Target, a DUF4376 domain-containing protein: MIQKVIKYKHEGNTYDSFSQLKQAYPYISFPIGAGDDVLLALGIEKVKAYPPLERCKEIMQTKAGITFSQKRDSIRWLDINGNKYGFDCASEDITNFMAAYTPLLIAGTGTVFYKVWLSETEKGIVELTTDNMTAVYTAVRSGQMVAYTWYEAKKSEIQNAEDIKALLEITLED

Starting binder, a 76-residue minibinder: SLKTLLLKVEEAQNYIRLKLDDMGFNDEDVEKAASPKGKEIFEEIKKKSEIAGELIKILVALEALEKKIKEVEKAL

Predicted complex (target, then binder):
């Protein structure tokens, strides 16, 4: 969600801060503690409005990047020999996974003991075959590609929005 | 990234300014109270609302953090 910001309107112009307003009108004397009614009497309207379209796009692109990272790194759950195991997919976890998986690929056979999620709250060590590790690799890779495809689509939607109304209709939720 | 961190800091500052405005403390008084020479105005706001005083302290800390992040970004 994009936040509105406080702006000031005077004589058909809009200012992004009180300091900007004062800089544009240095000869106006502002009393200390000037409330909204005092400003209005001076012809100054305080409003809450969205930033300019390009700034709003920049904010949305950054938020899309955050959501992309969450989607890319989420735990992947697989059924392996009738058991449901979760695999961490953050950068450090990928490194650990490949360190365990690569020797199995070179040997063409074997097993490895690997730490997995047994439930949402419990981790444990299980024995995984080369084929099990290949299935995990495939699932992780596929999930990363889904996240990347989602992200590229969102970046395009944000870039192509022609106004703030269109931009605000873009959802960054699943 | 530093861009993401800077955005979060800027959004926190804006949230606090909007909250203080809703509480009846206008942007000019908040800016003065947050400035190095604003001790009297800050104490006046604090007497009216201890929560508003704490929000202004947070705003000052966030402004200092924003300045530091921008300094690090330029050094890269």
């Amino acid at each position: 969600m994009i936040q509105k910001v406080i702006k000031y309107k005077h004589e058909g112009n809009t200012y992004d801060s009180f300091s900007q307003l004062k800089q544009a009108y240095p000869y106006i004397s502002f009393p200390i503690g000037a409330g909204d009614d005092v400003l209005l009497a001076l012809g100054i309207e305080k409003v809450k409005a969205y930033p300019p379209l390009e700034r709003c796009k920049e904010i949305m692109q950054t938020k899309a990047g955050i959501t992309f990272s969450q989607k890319r790194d989420s735990i992947r759950w697989l059924d392996i020999n009738g058991n449901k195991y979760g695999f961490d997919c953050a950068s450090e976890d990928i490194t650990n996974f490949m360190a365990a998986y690569t020797p199995l690929l070179i040997a063409g056979t074997g097993t490895v003991f690997y730490k997995v999620w047994l439930s949402e709250t419990e981790k444990g060590i299980v024995e995984l075959t080369t084929d099990n590790m290949t299935a995990v690799y495939t699932a992780v890779r596929s999930g990363q590609m889904v996240a990347y495809t989602w992200y590229e689509a969102k970046k395009s939607e944000i870039q192509n929005a022609e106004d703030i109304k269109a931009l605000l209709e873009i959802t960054l939720e699943d | 990234s530093l861009k993401t961190l800077l955005l979060k800091v800027e959004e926190a500052q804006n949230y606090i300014r909007l909250k203080l405005d809703d509480m009846g403390f206008n942007d000019e008084d908040v800016e003065k109270a947050a400035s190095p020479k604003g001790k009297e105005i800050f104490e006046e706001i604090k007497k009216k609302s201890e929560i508003a005083g704490e929000l202004i302290k947070i705003l000052v800390a966030l402004e200092a953090l924003e300045k530091k992040i921008k300094e690090v970004e330029k050094a890269l």

The site spans target helices, strands and loops. Binder helix 1 runs from the target's helical Ile59, Thr62 and Ile66 past Gln3 to Ile6, Lys46 and Lys48 on the strands. The following binder loop and helix 2 face the target's Phe18 and its Phe30–Gly35 loop. All structures and binding effects described here are computed, not measured. Mutations always refer to the binder, and each variant is built on and compared with the incumbent, the best design so far.

## Variant 1

E28H with D29E ranks better and becomes the incumbent. In helix 2, His28 keeps the glutamate's contact with target Phe18 and also reaches Ala34, while Glu29 lies against Gly33 without the aspartate's backbone hydrogen bond. A largely neutral ring may suit this nonpolar patch better than a carboxylate, although neither mutation is tested alone.

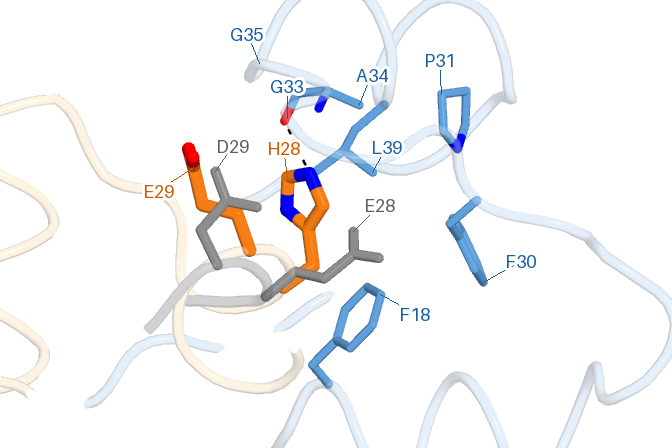
E28H and D29E near target Phe18, Gly33 and Ala34, with old side chains gray, new ones orange and target residues blue. Only one of the repeated predictions is pictured each time, with dashes for its possible hydrogen bonds; some don't hold up in repeat predictions, and the text doesn't count them.

## Variant 2

L7A with D22G is predicted to bind far more weakly. In the incumbent, Leu7 rests on target Ile59 and Thr62, and Asp22 pairs with Lys48. Both side chains are cut back, and the variant cannot be placed reliably on the target, perhaps because helix 1 loses support at both ends.

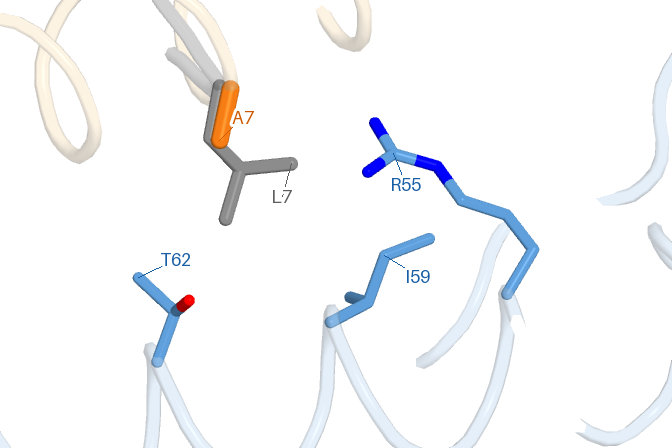
L7A, superposed on the earlier pose, beside target Arg55, Ile59 and Thr62.

## Variant 3

Combining L7N, E10Q and H28F gives a far worse rank. Polar Asn7 only grazes target Thr62, and neutral Gln10 loses the salt bridge to Arg55. Phe28 extends its packing to target Phe30 and Leu39, but any benefit appears outweighed by the losses on helix 1.

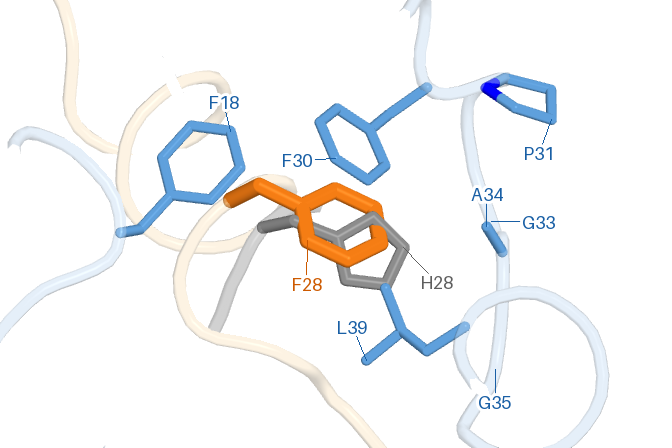
H28F among target Phe18, Phe30, Ala34 and Leu39.

## Variant 4

T4V, E29D and K32I together outperform the incumbent in silico and are carried forward. Val4 meets target Ile66 as threonine did, with a methyl replacing the hydroxyl, a plausible match for a hydrophobic partner. The restored Asp29 regains its hydrogen bond to the Gly33 backbone, and binder Leu7 now also contacts Lys63. Binder Ile32 gives up the lysine's contact with target Ile32. The individual contributions are unresolved.

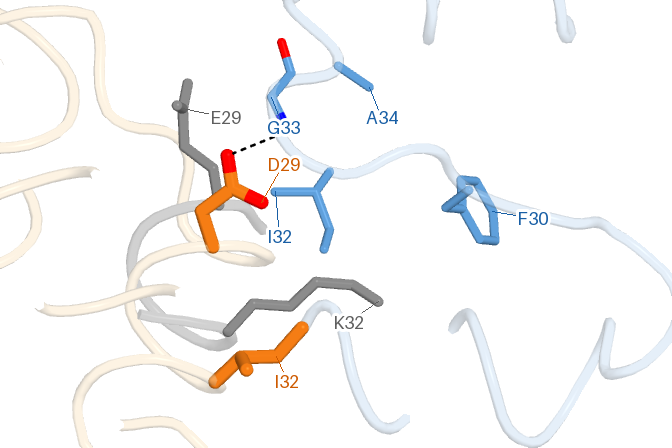
E29D and K32I beside target Ile32, Gly33 and Ala34.

## Variant 5

The set V4I, L7P and E11A ranks far worse. Ile4 and Pro7 retain only marginal contact with target Ile66 and Thr62, respectively. Ala11 loses the salt bridge to Lys63 and the backbone hydrogen bond with Gln3. Proline, lacking an amide hydrogen, may also distort helix 1.

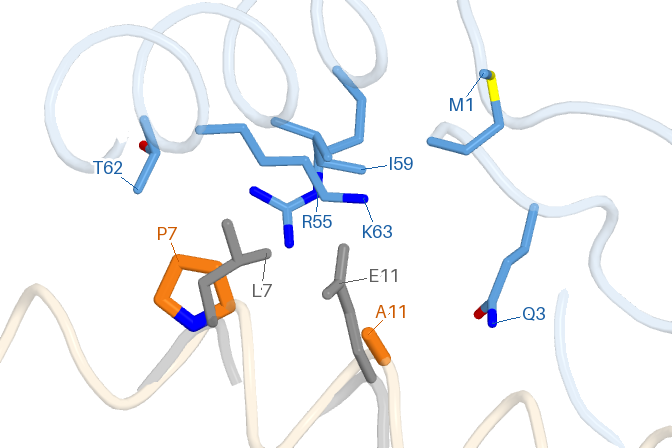
L7P and E11A opposite target Gln3, Ile59, Thr62 and Lys63.

## Variant 6

Y15E, D27A and A75K leave the ranking essentially unchanged, and the incumbent stays. Position 15 skims target Gln3 before and after, position 27 remains in faint contact with Tyr8, and position 75 in helix 4 has no lasting partner. Little interface is at stake.

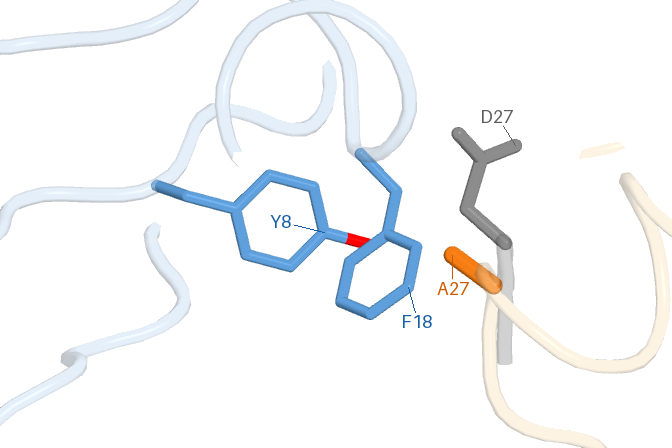
D27A near target Tyr8 and Phe18.

## Variant 7

K8L, D27V and E31T underperform in silico. Val27 gains packing against target Ile6, but Thr31 drops the glutamate's hydrogen bond to Ser19, and binder Leu7 loses Lys63. Neither residue at position 8 engages the target. The lost contacts may contribute, as may the modest helix propensity of β-branched valine and threonine.

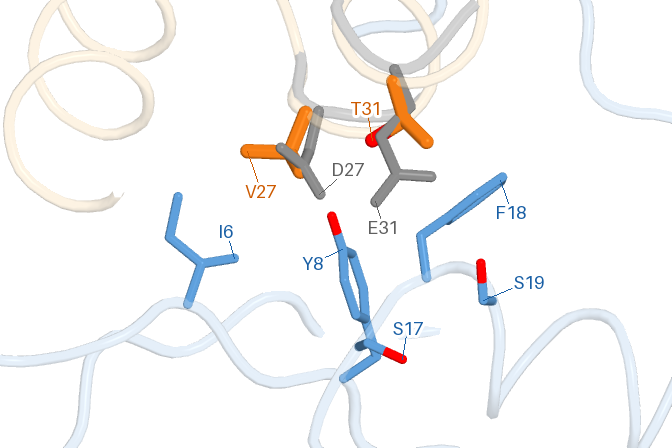
D27V and E31T near target Ile6, Phe18 and Ser19.

## Variant 8

Y15E with A75K ranks level with the incumbent and is not retained. Position 15 again only brushes target Gln3, and position 75 stays clear. Comparison with variant 6 suggests that D27A has little effect in that background.

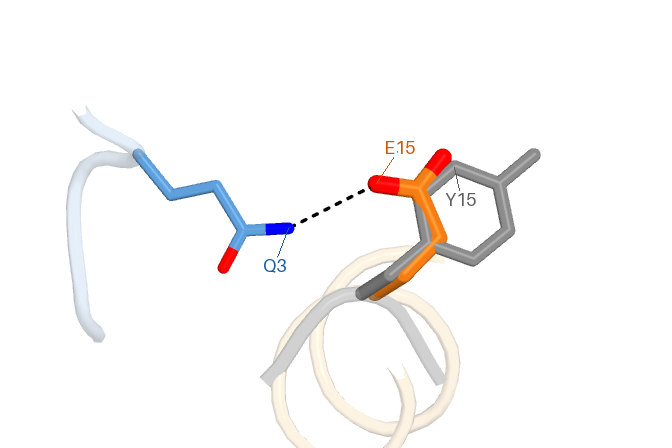
Y15E beside target Gln3.

## Variant 9

With K8A, D27A and E31N, the binder is predicted to bind more tightly, and this becomes the incumbent. Ala27 now sits against target Phe18, binder Asn26 packs against Ala34, and His28 hydrogen-bonds to the Phe30 backbone. Ala8 makes no persistent contact. Asn31 forfeits the Ser19 hydrogen bond, so that loss alone is unlikely to explain variant 7. Because D27A made no evident difference earlier, the gain may reflect the combination seating helix 2 more closely.

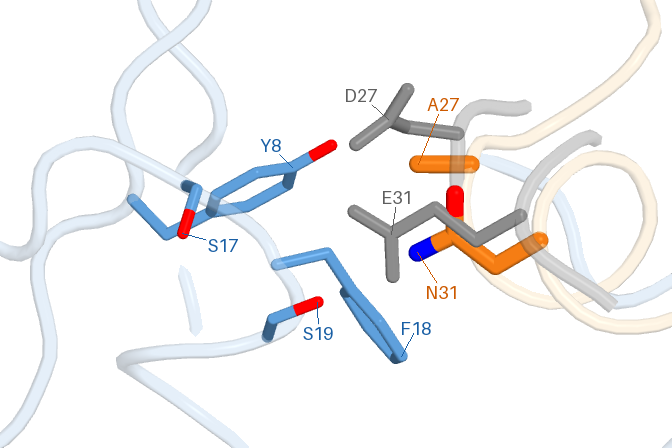
E31N and D27A near target Tyr8, Phe18 and Ser19.

## Variant 10

A far worse rank follows V4M with N26D. Met4 still contacts target Ile66. In the binder loop, Asp26 exchanges packing on Ala34 for a salt bridge to Lys46, but also approaches the negatively charged Asp36, and binder Ala27 leaves Phe18. Repulsion and looser packing may outweigh the new ion pair.

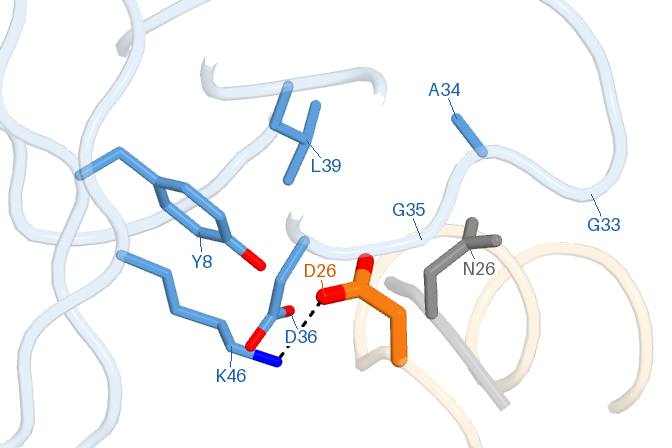
N26D near target Ala34, Asp36 and Lys46.

## Variant 11

V4L, V9L and H28E are together predicted to weaken binding greatly. Leu4 keeps target Ile66, and position 9 remains off the interface. Glu28 stays on Phe18 and pairs with Lys22, but loses the histidine's contacts with Phe30 and Ile32. Binder Asp29 and Ile41 also release target Ile32, and Ala27 releases Phe18, suggesting that the salt bridge is a poor exchange for this packing.

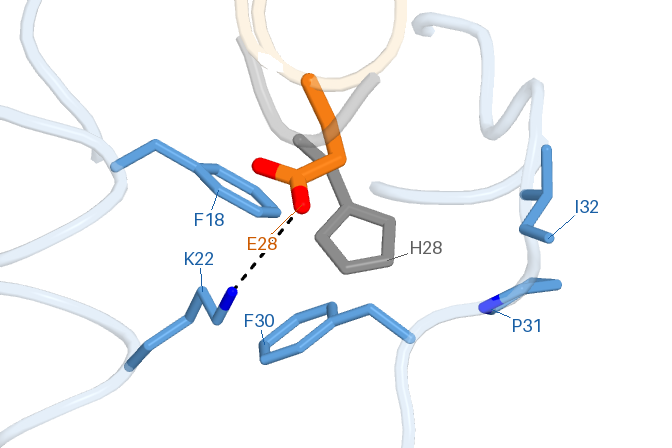
H28E among target Phe18, Lys22, Phe30 and Ile32.

## Variant 12

N26F, H28F and D29A underperform by a wide margin in silico. Phe26 contacts target Gly35 in place of Ala34. Phe28 keeps packing on Phe18 and Phe30 but cannot hydrogen-bond as histidine does, and Ala29 loses both Ile32 and the bond to Gly33. Hydrophobicity alone seems insufficient against a loop with exposed backbone groups.

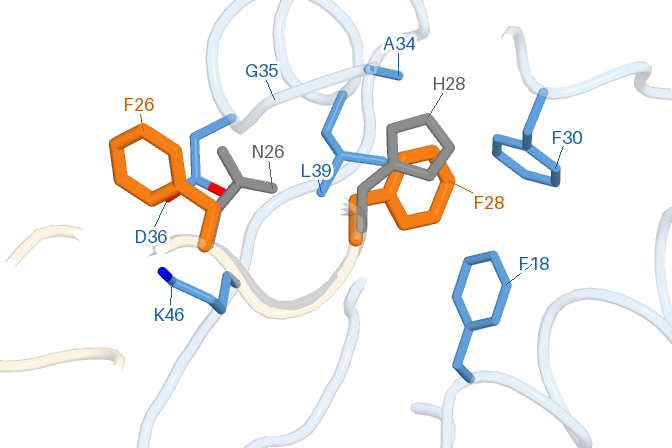
H28F and N26F, with the old binder superposed on the new pose, near target Phe18, Phe30, Ala34 and Gly35.

## Variant 13

V4L with E11D ranks worse. Leu4 maintains contact with target Ile66. Asp11 preserves the backbone hydrogen bond with Gln3 but loses the packing against it and the Lys63 salt bridge. The charge is unchanged, so the shorter reach is a plausible cause, though V4L may contribute.

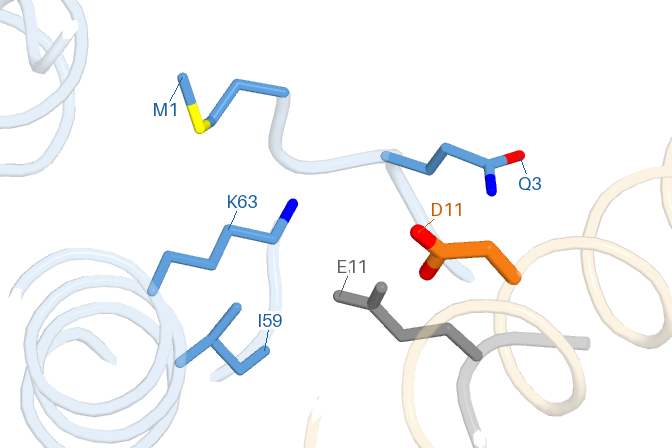
E11D near target Gln3 and Lys63.

## Variant 14

Predicted binding is far weaker with H28E and N31E. Glu28 retains only target Phe18, giving up Phe30 and Ile32, and binder Ala27 again parts from Phe18. Position 31 remains peripheral to Phe18 and Ser19. Together with variant 11, this points to the loss of His28 as the likely cause.

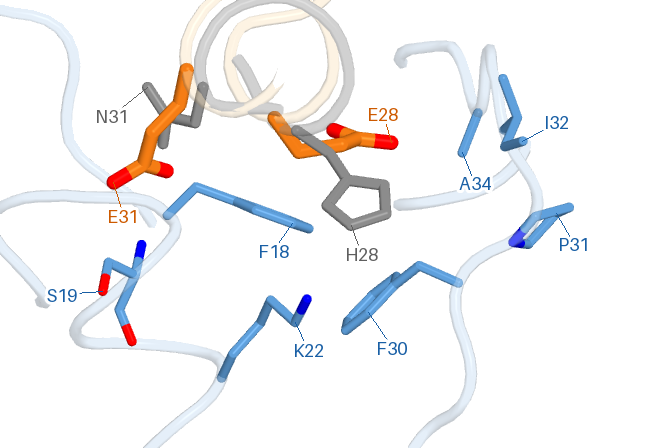
H28E and N31E near target Phe18, Ser19, Phe30 and Ile32.

## Variant 15

N14D with L18N ranks far below the incumbent. Asp14 contacts target Val5 but loses the hydrogen bonds to Gln3 and the Lys4 backbone; unlike asparagine, a carboxylate cannot donate one. Asn18 bonds to the Lys4 backbone but abandons the leucine's packing on Ile6 and Lys48. Binder Asp21 also loses its salt bridge to Lys48, so the middle of helix 1 appears less well anchored.

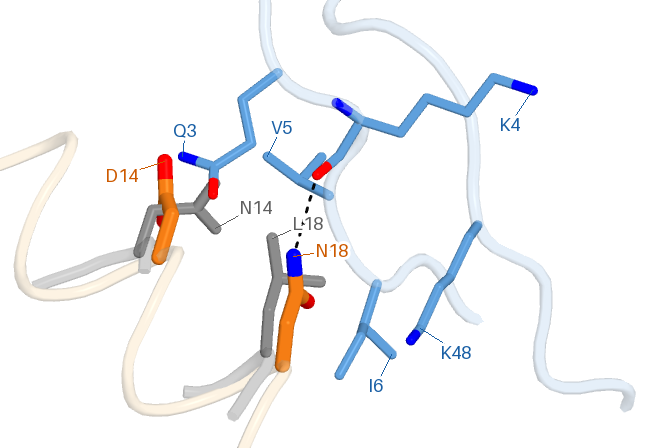
L18N and N14D opposite target Gln3, Lys4, Ile6 and Lys48.

## Variant 16

The combination of E10Q, A27F and N31S underperforms in silico. Gln10 reduces the salt bridge with target Arg55 to a hydrogen bond. Phe27 loses the alanine's contact with Phe18, perhaps because the ring does not fit, and Ser31 has no stable partner. Any of these could contribute.

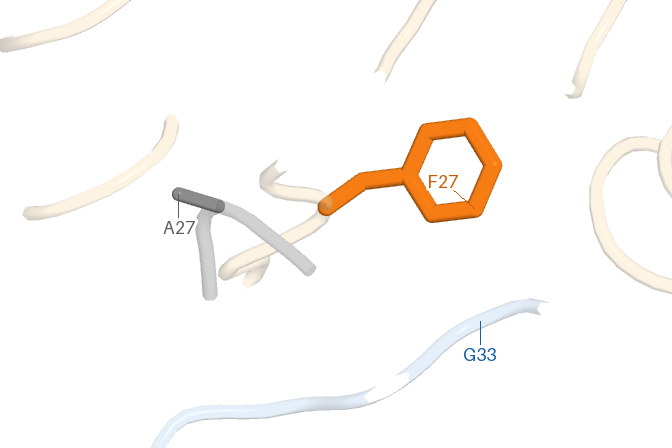
A27F, with the old binder superposed on the new pose, near target Gly33.

## Variant 17

L7I, R17D and A27G rank far worse. Ile7 keeps target Ile59 and Thr62 but not Lys63, Gly27 largely loses Phe18, and binder Asn26 leaves Ala34. Position 17 barely reaches Ile6 in either form. These modest contact changes do not fully explain the drop; glycine may also destabilize helix 2.

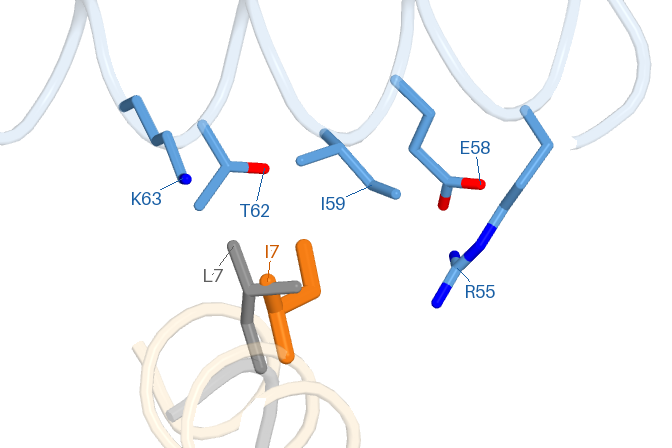
L7I beside target Ile59, Thr62 and Lys63.

## Final design and target preferences

Variant 9 is the best overall. It carries T4V, K8A, D27A, E28H, E31N and K32I, ranks far better than the starting binder, and has a confidently predicted interface.

Final sequence: SLKVLLLAVEEAQNYIRLKLDDMGFNAHDVNIAASPKGKEIFEEIKKKSEIAGELIKILVALEALEKKIKEVEKAL

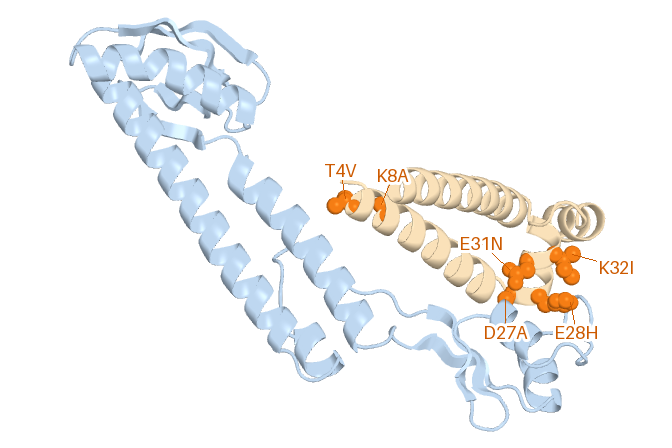
The final complex, with the target pale blue, the binder pale orange and side chains that differ from the start as orange spheres.

The predictions favor the following pattern, inferred from mutations made in groups. Binder helix 1 needs compact Val4 against target Ile66, Leu7 against Ile59, Thr62 and Lys63, and Leu18 against Ile6 and Lys48. Glutamates at 10 and 11 reach target Arg55 and Lys63, the Asn14 amide bonds to Gln3 and the Lys4 backbone, and Asp21 and Asp22 complement the Lys46/Lys48 pair.

At the target's Phe18 and nearby loop, the predictions favor packing combined with backbone hydrogen bonds. This calls for neutral Asn26, small Ala27, His28 bonding to Phe30 and Asp29 bonding to Gly33, with Ile41 from helix 3 resting on target Ile32. Binder positions 15 and 75 appear tolerant. Changes to avoid include replacing Leu7, shortening or neutralizing the helix 1 acids, enlarging Val4, placing bulky residues or glycine at 27, and introducing acids at 26 or 28, even where they form a new salt bridge.